# Editing a minibinder against flagellar protein FlgN

The target was flagellar protein FlgN from an unclassified Limnohabitans.

Target sequence: MTFENTHALVEQVAQAVHDLRITLENHALPGLEAAIVNSQMALKSLENHPGGVDGLKQLIATYTEDQQAQLNNRLAQARSDHQLNSDLIRLAMQRNAALQAYAAQSSAGATYSSEGGVSFLGGGQLLGKF

Starting binder sequence: MPSISEILERVREKLAGIAEEVEEVGPGSPEDLLEALFKAQDILKEAIEEYKEDEEEDEEEREELREELLQMALAVLDALFGMLIYIFGGD

Predicted complex (target, then binder):
């Protein structure tokens, strides 16, 4: 995988984040569909890489310092935008959670904590601990 | 028309099943996480198609389903960012 292809993968993830922002702002189903498509393309790129995720990690370690810095800076930027989306949806769902807390007493909203950077694969809290 | 509540319950059940699969495998297998994320994406795509078929239904229920699907998409992205951070060697 070339540096340009790796950078394009990050841009696809950034585009998915942007598409979800549009969904949040406009309540627009096409934005959600676009985000899913872009996320899936990124996942396919990772799956199809020779040696998988670890192979790509090893390849990126051979990039120049400037290339690695560009990738890390772009990823950090996209992650910041993603965390803002997560905050915005959390605020939007607080109204729903209050209403659901009256009707449903079990756990659902109380465990919804996605502090980023907590653990590698479970840092996102994909439906509980992992 | 039992559509939106039924869709939500189905999606929640399927995603709970995927979370159990990932939990059983553990966090040390990026390829197993990739497979779980693909399954989650397929569930989301199917739910969106069902959502589109119920466009004539109650807008309040449709908003709730849309918010749940958005939440699930954000969770998939969150896991994908975790993978990318691992790949790029961020500490």
């Amino acid at each position: 995988m070339t540096f340009e292809n790796t950078h394009a993968l990050v841009e696809q993830v950034a585009q998915a984040v942007h598409d979800l922002r549009i969904t949040l702002e406009n309540h627009a189903l096409p934005g959600l569909e676009a985000a899913i498509v872009n996320s899936q393309m990124a996942l396919k790129s990772l799956e199809n890489h020779p040696g998988g995720v670890d192979g790509l990690k090893q390849l990126i370690a051979t990039y120049t310092e400037d290339q690695q810095a560009q990738l890390n800076n772009r990823l950090a930027q996209a992650r910041s935008d993603h965390q803002l989306n997560s905050d915005l949806i959390r605020l939007a769902m607080q109204r729903n959670a209050a209403l659901q807390a009256y009707a449903a007493q079990s756990s659902a909203g109380a465990t919804y904590s996605s502090e980023g950077g907590v653990s590698f694969l479970g840092g996102g809290q994909l439906l509980g601990k992992f | 028309m039992p559509s939106i509540s039924e869709i939500l319950e189905r999606v929640r059940e399927k995603l709970a099943g995927i979370a159990e699969e990932v939990e059983e495998v553990g966090p040390g297998s990026p390829e197993d996480l990739l497979e779980a994320l693909f399954k989650a994406q397929d569930i989301l795509k199917e739910a969106i198609e069902e959502y589109k078929e119920d466009e004539e239904e109650d807008e309040e229920e449709r908003e709730e389903l849309r918010e749940e699907l958005l939440q699930m998409a954000l969770a998939v992205l969150d896991a994908l960012f975790g993978m990318l951070i691992y790949i790029f060697g961020g500490d």

All structures and binding effects described here were computed, not measured.

Trial 1. The binder edits F38I+F81A were strongly disfavored by the calculation relative to the starting design. F38, on the binder's second helix, had rested against target L43, K44 and E47, while F81, on the third, sat among target V13, V17, L75, A78, R79 and H82. The variant could not be placed reliably. Stripping nonpolar surface from both helices probably undermined the fit, though neither edit was tested alone.

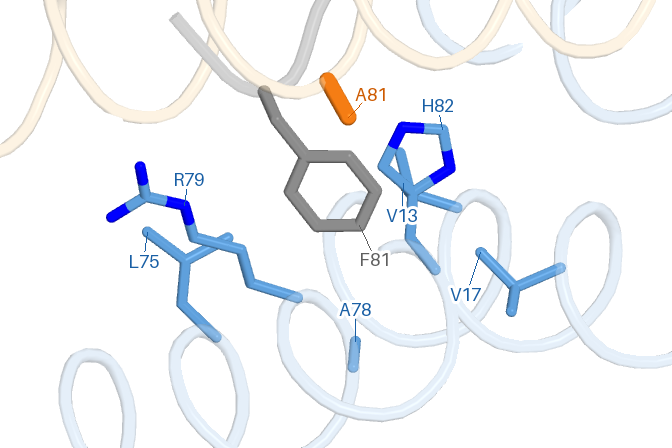
F81A overlaid on the earlier pose, with the old side chain gray, the new one orange, and target V13, V17, L75, A78, R79 and H82 blue. Dashes in these pictures mark polar contacts in a single prediction; the text counts only contacts that most of the models share.

Trial 2. I48M+L84E was predicted to diminish binding sharply. Binder I48 had touched target L29, L32, E33 and I36, and binder L84 had met target V13, L46 and L75. No dependable pose emerged afterward. Burying a charged glutamate among those nonpolar side chains was a plausible cause, although the methionine may have contributed.

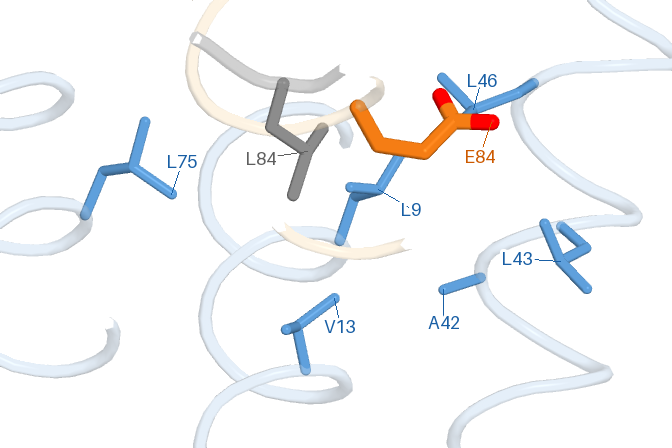
L84E overlaid on the earlier pose, among target L9, V13, L46 and L75.

Trial 3. L33D+Y51R was expected to reduce affinity, so the starting design remained the running best. Binder position 33 made no lasting target contact in either form, and R51 lay against target L29 as the tyrosine had. Elsewhere, binder E31 lost its hydrogen bond to the backbone of target V53. Contacts at the edited positions did not explain the decline.

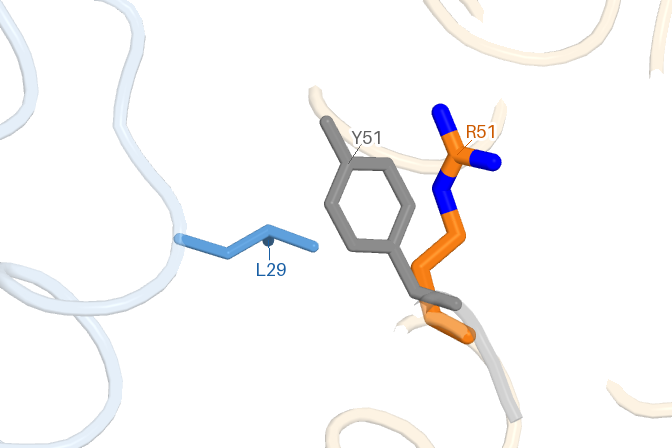
Y51R beside target L29.

Trial 4. P30W was predicted to boost binding and became the running best. Both proline and tryptophan, in the binder's second helix, touched target V53. Binder M83 gained contact with target L46 as binder I87 lost it, and binder E67 reached target M93. The broad indole ring may have covered the valine better, or removing proline may have let the helix settle differently.

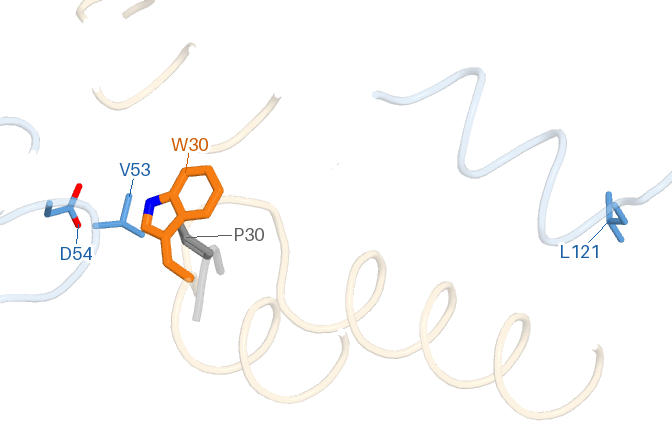
P30W near target V53 and D54.

Trial 5. The calculation strongly disfavored E68D+Q71V. On the binder's third helix, D68 formed a hydrogen bond to target N96 where E68 had no regular partner, and V71 kept the glutamine's contact with target M93 while adding A92. However, the binder shifted, and its second helix lost contacts with target I36, Q40 and L46. Those losses may have outweighed the local gains.

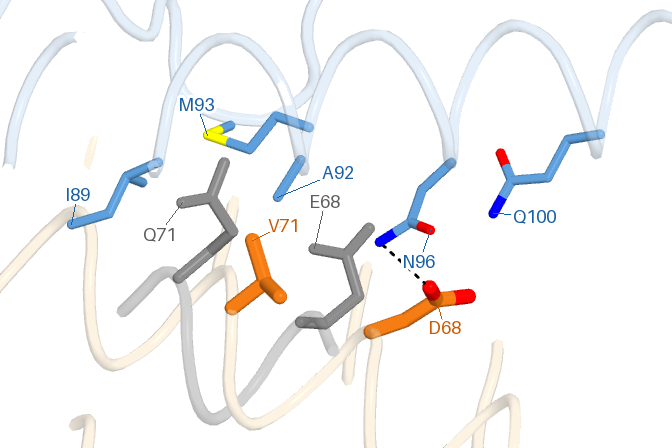
E68D+Q71V near target A92, M93 and N96, with the old binder overlaid on the new pose.

Trial 6. Q41A+F88L was predicted to diminish binding. Binder Q41 had only grazed the target, and A41 rested on target Q40. Binder F88 had nestled among target T6, V10, I60, L71 and L75, its backbone hydrogen-bonded to N72. In a shifted pose, L88 met target L9, V10, V13 and L75 instead, suggesting that leucine could not hold the same place.

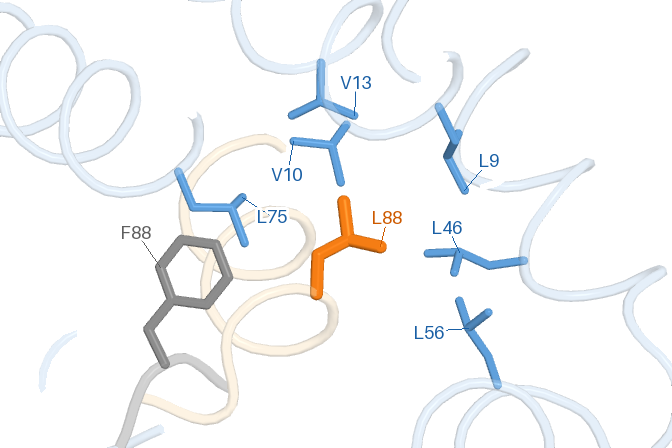
F88L near target L9, V10, V13 and L75, with the old binder overlaid on the new pose.

Trial 7. F88L alone was expected to reduce affinity greatly. The binder shifted again, leaving L88 against target L56 and L75, without the links to L71 and N72. Binder K45 also lost its hydrogen bond to target Q40. The leucine was thus enough to cause a predicted loss, possibly by releasing this end of the third helix. Why the pairing with Q41A was milder remained unclear.

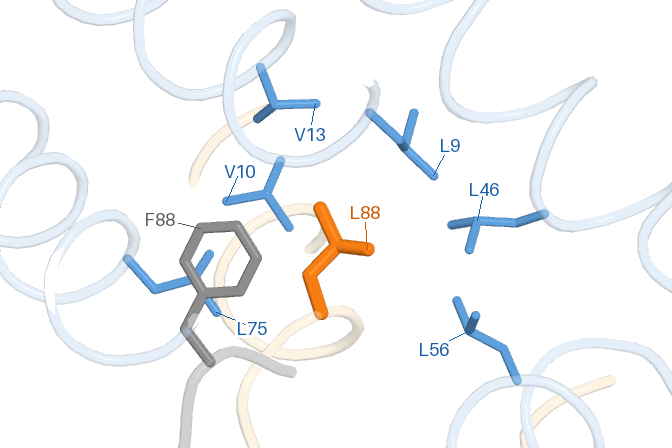
F88L near target L56 and L75, with the old binder overlaid on the new pose.

Trial 8. E67M left predicted binding about the same and was not kept. Binder E67 had already lain against target I89 and M93. Methionine added target A92, while binder E64 lost a hydrogen bond to target Q100. The nonpolar stem of glutamate may already have supplied most of the useful packing.

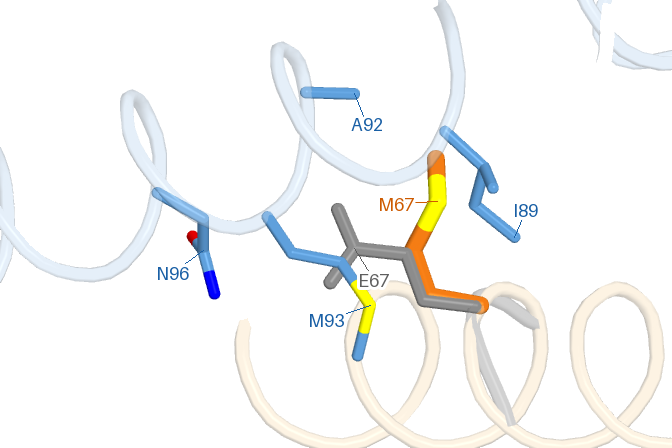
E67M beside target I89, A92, M93 and N96.

Trial 9. A large drop in binding was predicted for I48Y+L80Y. Binder Y48 retained target E33 but gave up L29, L32 and I36, and binder Y80 retained target L43 but gave up S39 and A42. The larger side chains therefore reached less of the target. One or both sites probably could not accommodate a rigid ring with a polar tip.

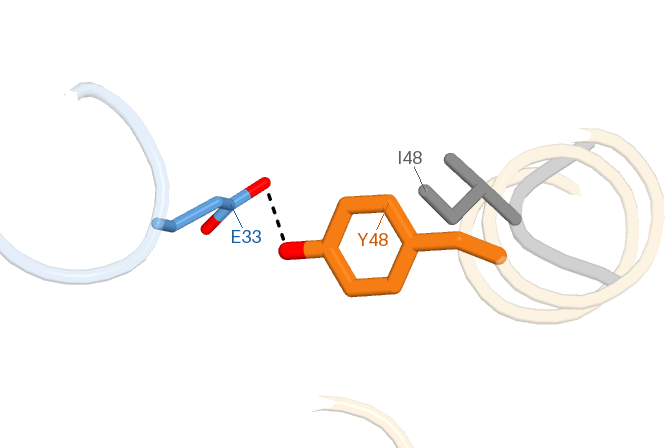
I48Y beside target E33, with the old binder overlaid on the new pose.

Trial 10. E49G+L80M was neither favored nor disfavored by the calculation and was set aside. Glycine removed a negative charge near target E33, while binder M80 kept target S39 and L43 but lost A42. Any relief of repulsion may have been offset by glycine's tendency to loosen a helix, or both edits may have mattered little.

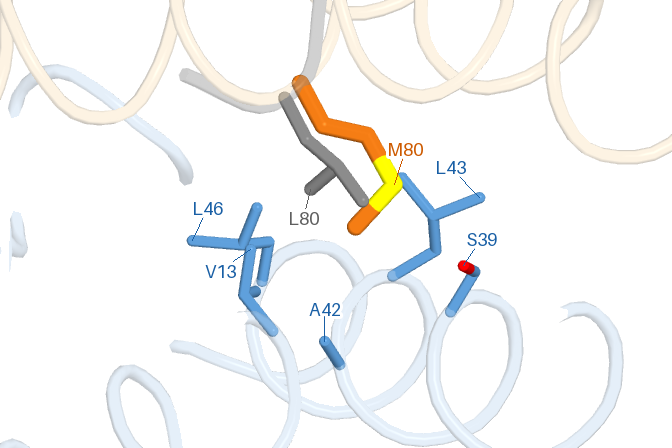
L80M among target S39, A42 and L43.

Trial 11. L69K was expected to reduce affinity severely. Binder L69, on the third helix, had leaned on target L32, and with lysine there the complex had no reliable arrangement. This lone edit marked the position as sensitive despite its modest contact. A charge probably disrupted nonpolar packing, either against the target or within the binder.

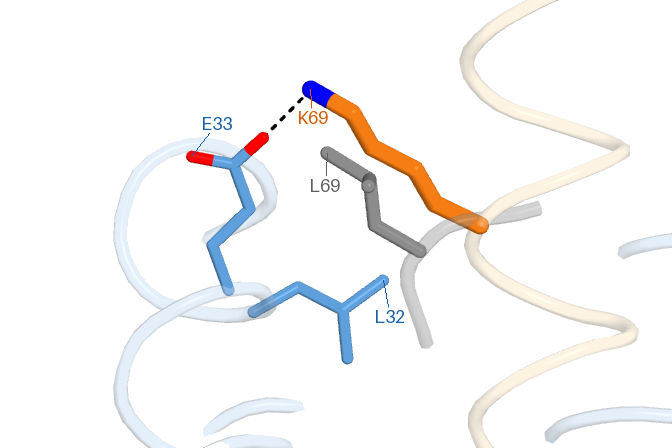
L69K near target L32 and E33.

Trial 12. With L34V+Q41Y, expected affinity was essentially unchanged, and the running best stood. Binder Y41 replaced a glancing contact with a hydrogen bond to target S39 and packing against S39, Q40 and L43. Binder V34 traded target L46 for L43. Losses elsewhere, at target L20, I36 and Q40, may have balanced these gains.

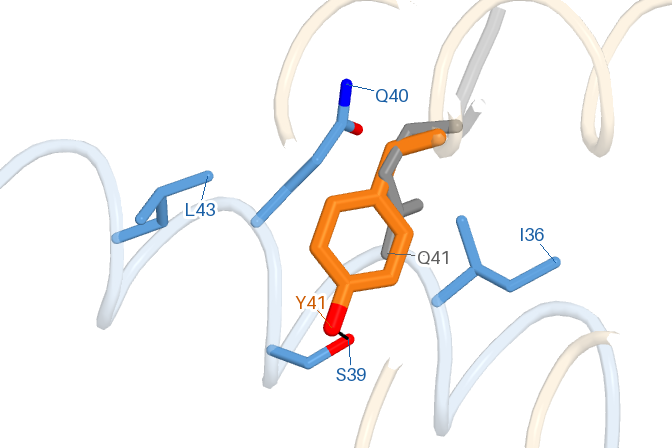
Q41Y beside target I36, S39, Q40 and L43.

Trial 13. R66L+F88Q made little difference to predicted binding and was not carried forward. Binder L66 touched target H27, to which the arginine had hydrogen-bonded. Binder Q88 stayed against target L71 and L75 and formed a hydrogen bond to the backbone of N72. Keeping links that L88 had lost may explain why glutamine was tolerated, though R66L could have masked a cost.

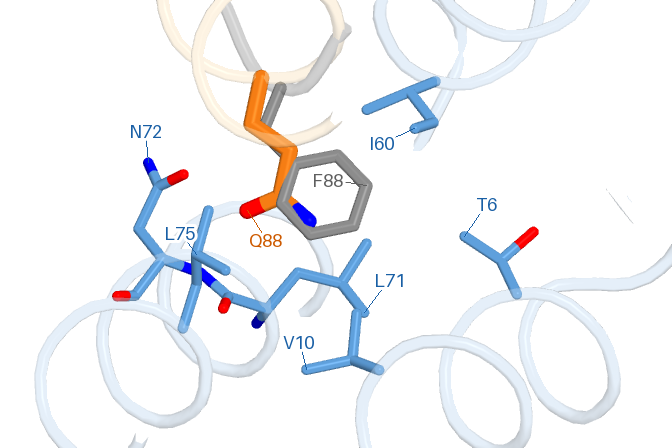
F88Q among target T6, V10, I60, L71, N72 and L75.

Trial 14. The calculation put E67Q+F81L about level with the running best, which was retained. Binder Q67 only brushed the patch around target I89 and M93. Binder L81 kept target V13 and H82 but lost V17, L75, A78 and R79, while binder L74 and L84 gained contacts nearby. An aromatic ring at position 81 thus seemed dispensable when a sizeable nonpolar side chain remained.

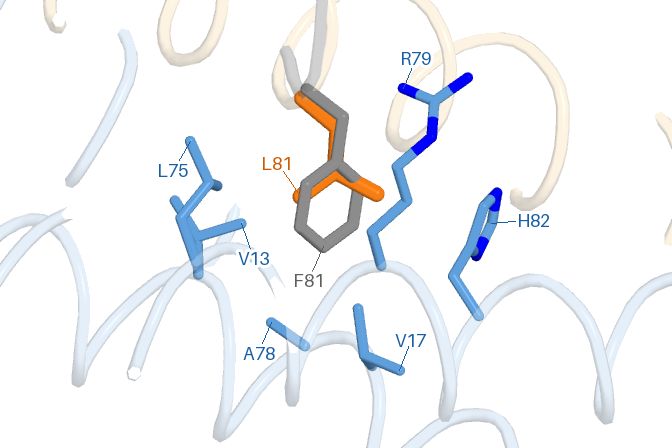
F81L among target V13, V17, L75, A78, R79 and H82.

Trial 15. R66F+A73M was expected to enhance affinity and joined P30W in the running best. Binder F66 exchanged the arginine's hydrogen bond to target H27 for packing across loop residues H27 and A28 and neighboring L29. Binder M73 kept the alanine's contact with target L20 and extended to L32, A35 and I36. Both third-helix edits plausibly buried more nonpolar surface, but their shares could not be separated.

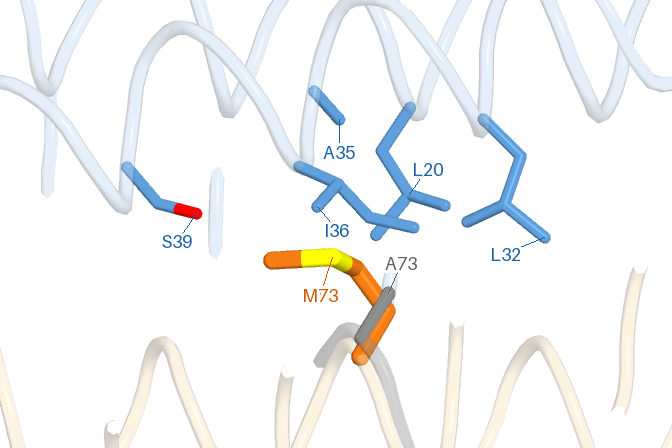
A73M among target L20, L32, A35 and I36.

Trial 16. I48V+Y86K was favored by the calculation, and both edits entered the running best. Binder V48 kept target L32 and E33 but released L29. Binder Y86 had touched target V53 and K57 and hydrogen-bonded to D54, whereas K86 merely skimmed K57. These losses did not explain the improvement. A subtle resettling may have helped, since binder D42 gained a hydrogen bond to target Q40, and binder L34 and L84 reached target L46 and L9, respectively.

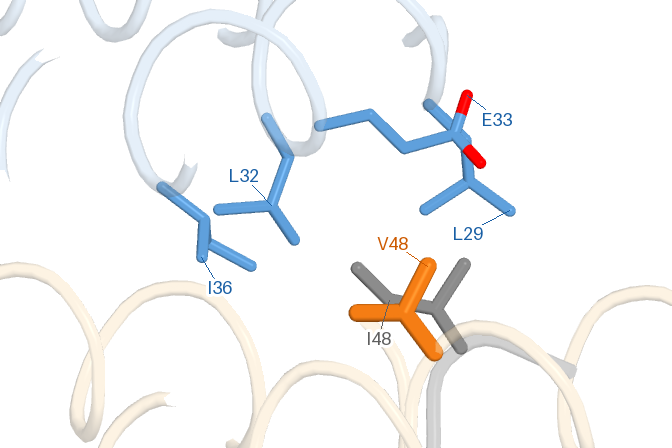
I48V beside target L29, L32, E33 and I36.

Trial 17. F66R+Q71F was predicted to diminish binding greatly. The binder adopted a different pose, in which the restored R66 formed a salt bridge with target E33 in place of the ring's contacts with T23, H27 and L29. Binder position 71 moved from target M93 to L29, L32 and A92. Losing one ring, adding the other, or both may have displaced the third helix.

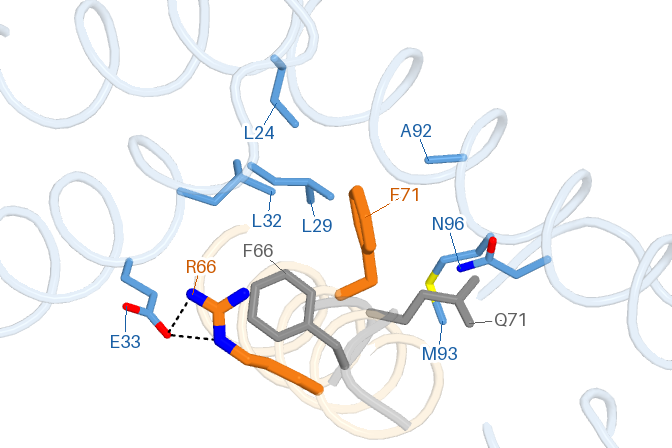
F66R+Q71F near target L29, L32, E33, A92 and M93, with the old binder overlaid on the new pose.

The overall best design came from trial 16 and carried P30W+I48V+R66F+A73M+Y86K. It was strongly favored over the start by the calculation, and its interface was modelled with confidence.

Final binder sequence: MPSISEILERVREKLAGIAEEVEEVGPGSWEDLLEALFKAQDILKEAVEEYKEDEEEDEEEREELFEELLQMMLAVLDALFGMLIKIFGGD

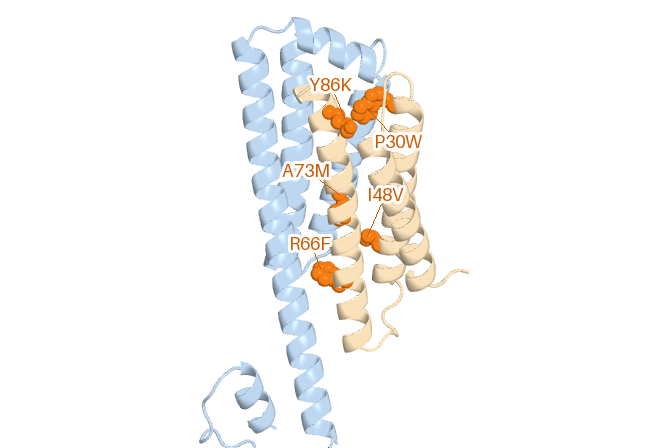
The final complex, with the target pale blue, the binder pale orange and the side chains that differ from the start as orange spheres.

Against FlgN, the predictions favored a largely nonpolar face spread over two binder helices. On the third helix, L74, L77, L80, F81, L84, I87 and F88 covered the target surface around V13, V17, L20, L46 and L75, with binder D78 hydrogen-bonded to target H82. Within paired edits, binder position 80 tolerated methionine and position 81 leucine. Position 88 appeared to need a side chain that stayed beside target L71, as phenylalanine and glutamine did. On the second helix, L34, L37, F38 and L44 supplied packing, while Q41, D42, K45 and K52 made polar links to target S39, Q40 and E33.

The predicted gains came from tryptophan at binder position 30, from phenylalanine at 66 together with methionine at 73, and from valine at 48 together with lysine at 86. The clearest edits to avoid were L69K and F88L, each strongly disfavored alone. Paired edits also argued, less specifically, against a charge at 84, shrinking both 38 and 81, tyrosines at 48 and 80, aspartate at 33 with arginine at 51, and valine or phenylalanine at 71. Overall, the predictions favored side chains that fitted the existing pose, since every variant that moved the binder fared worse despite its new contacts.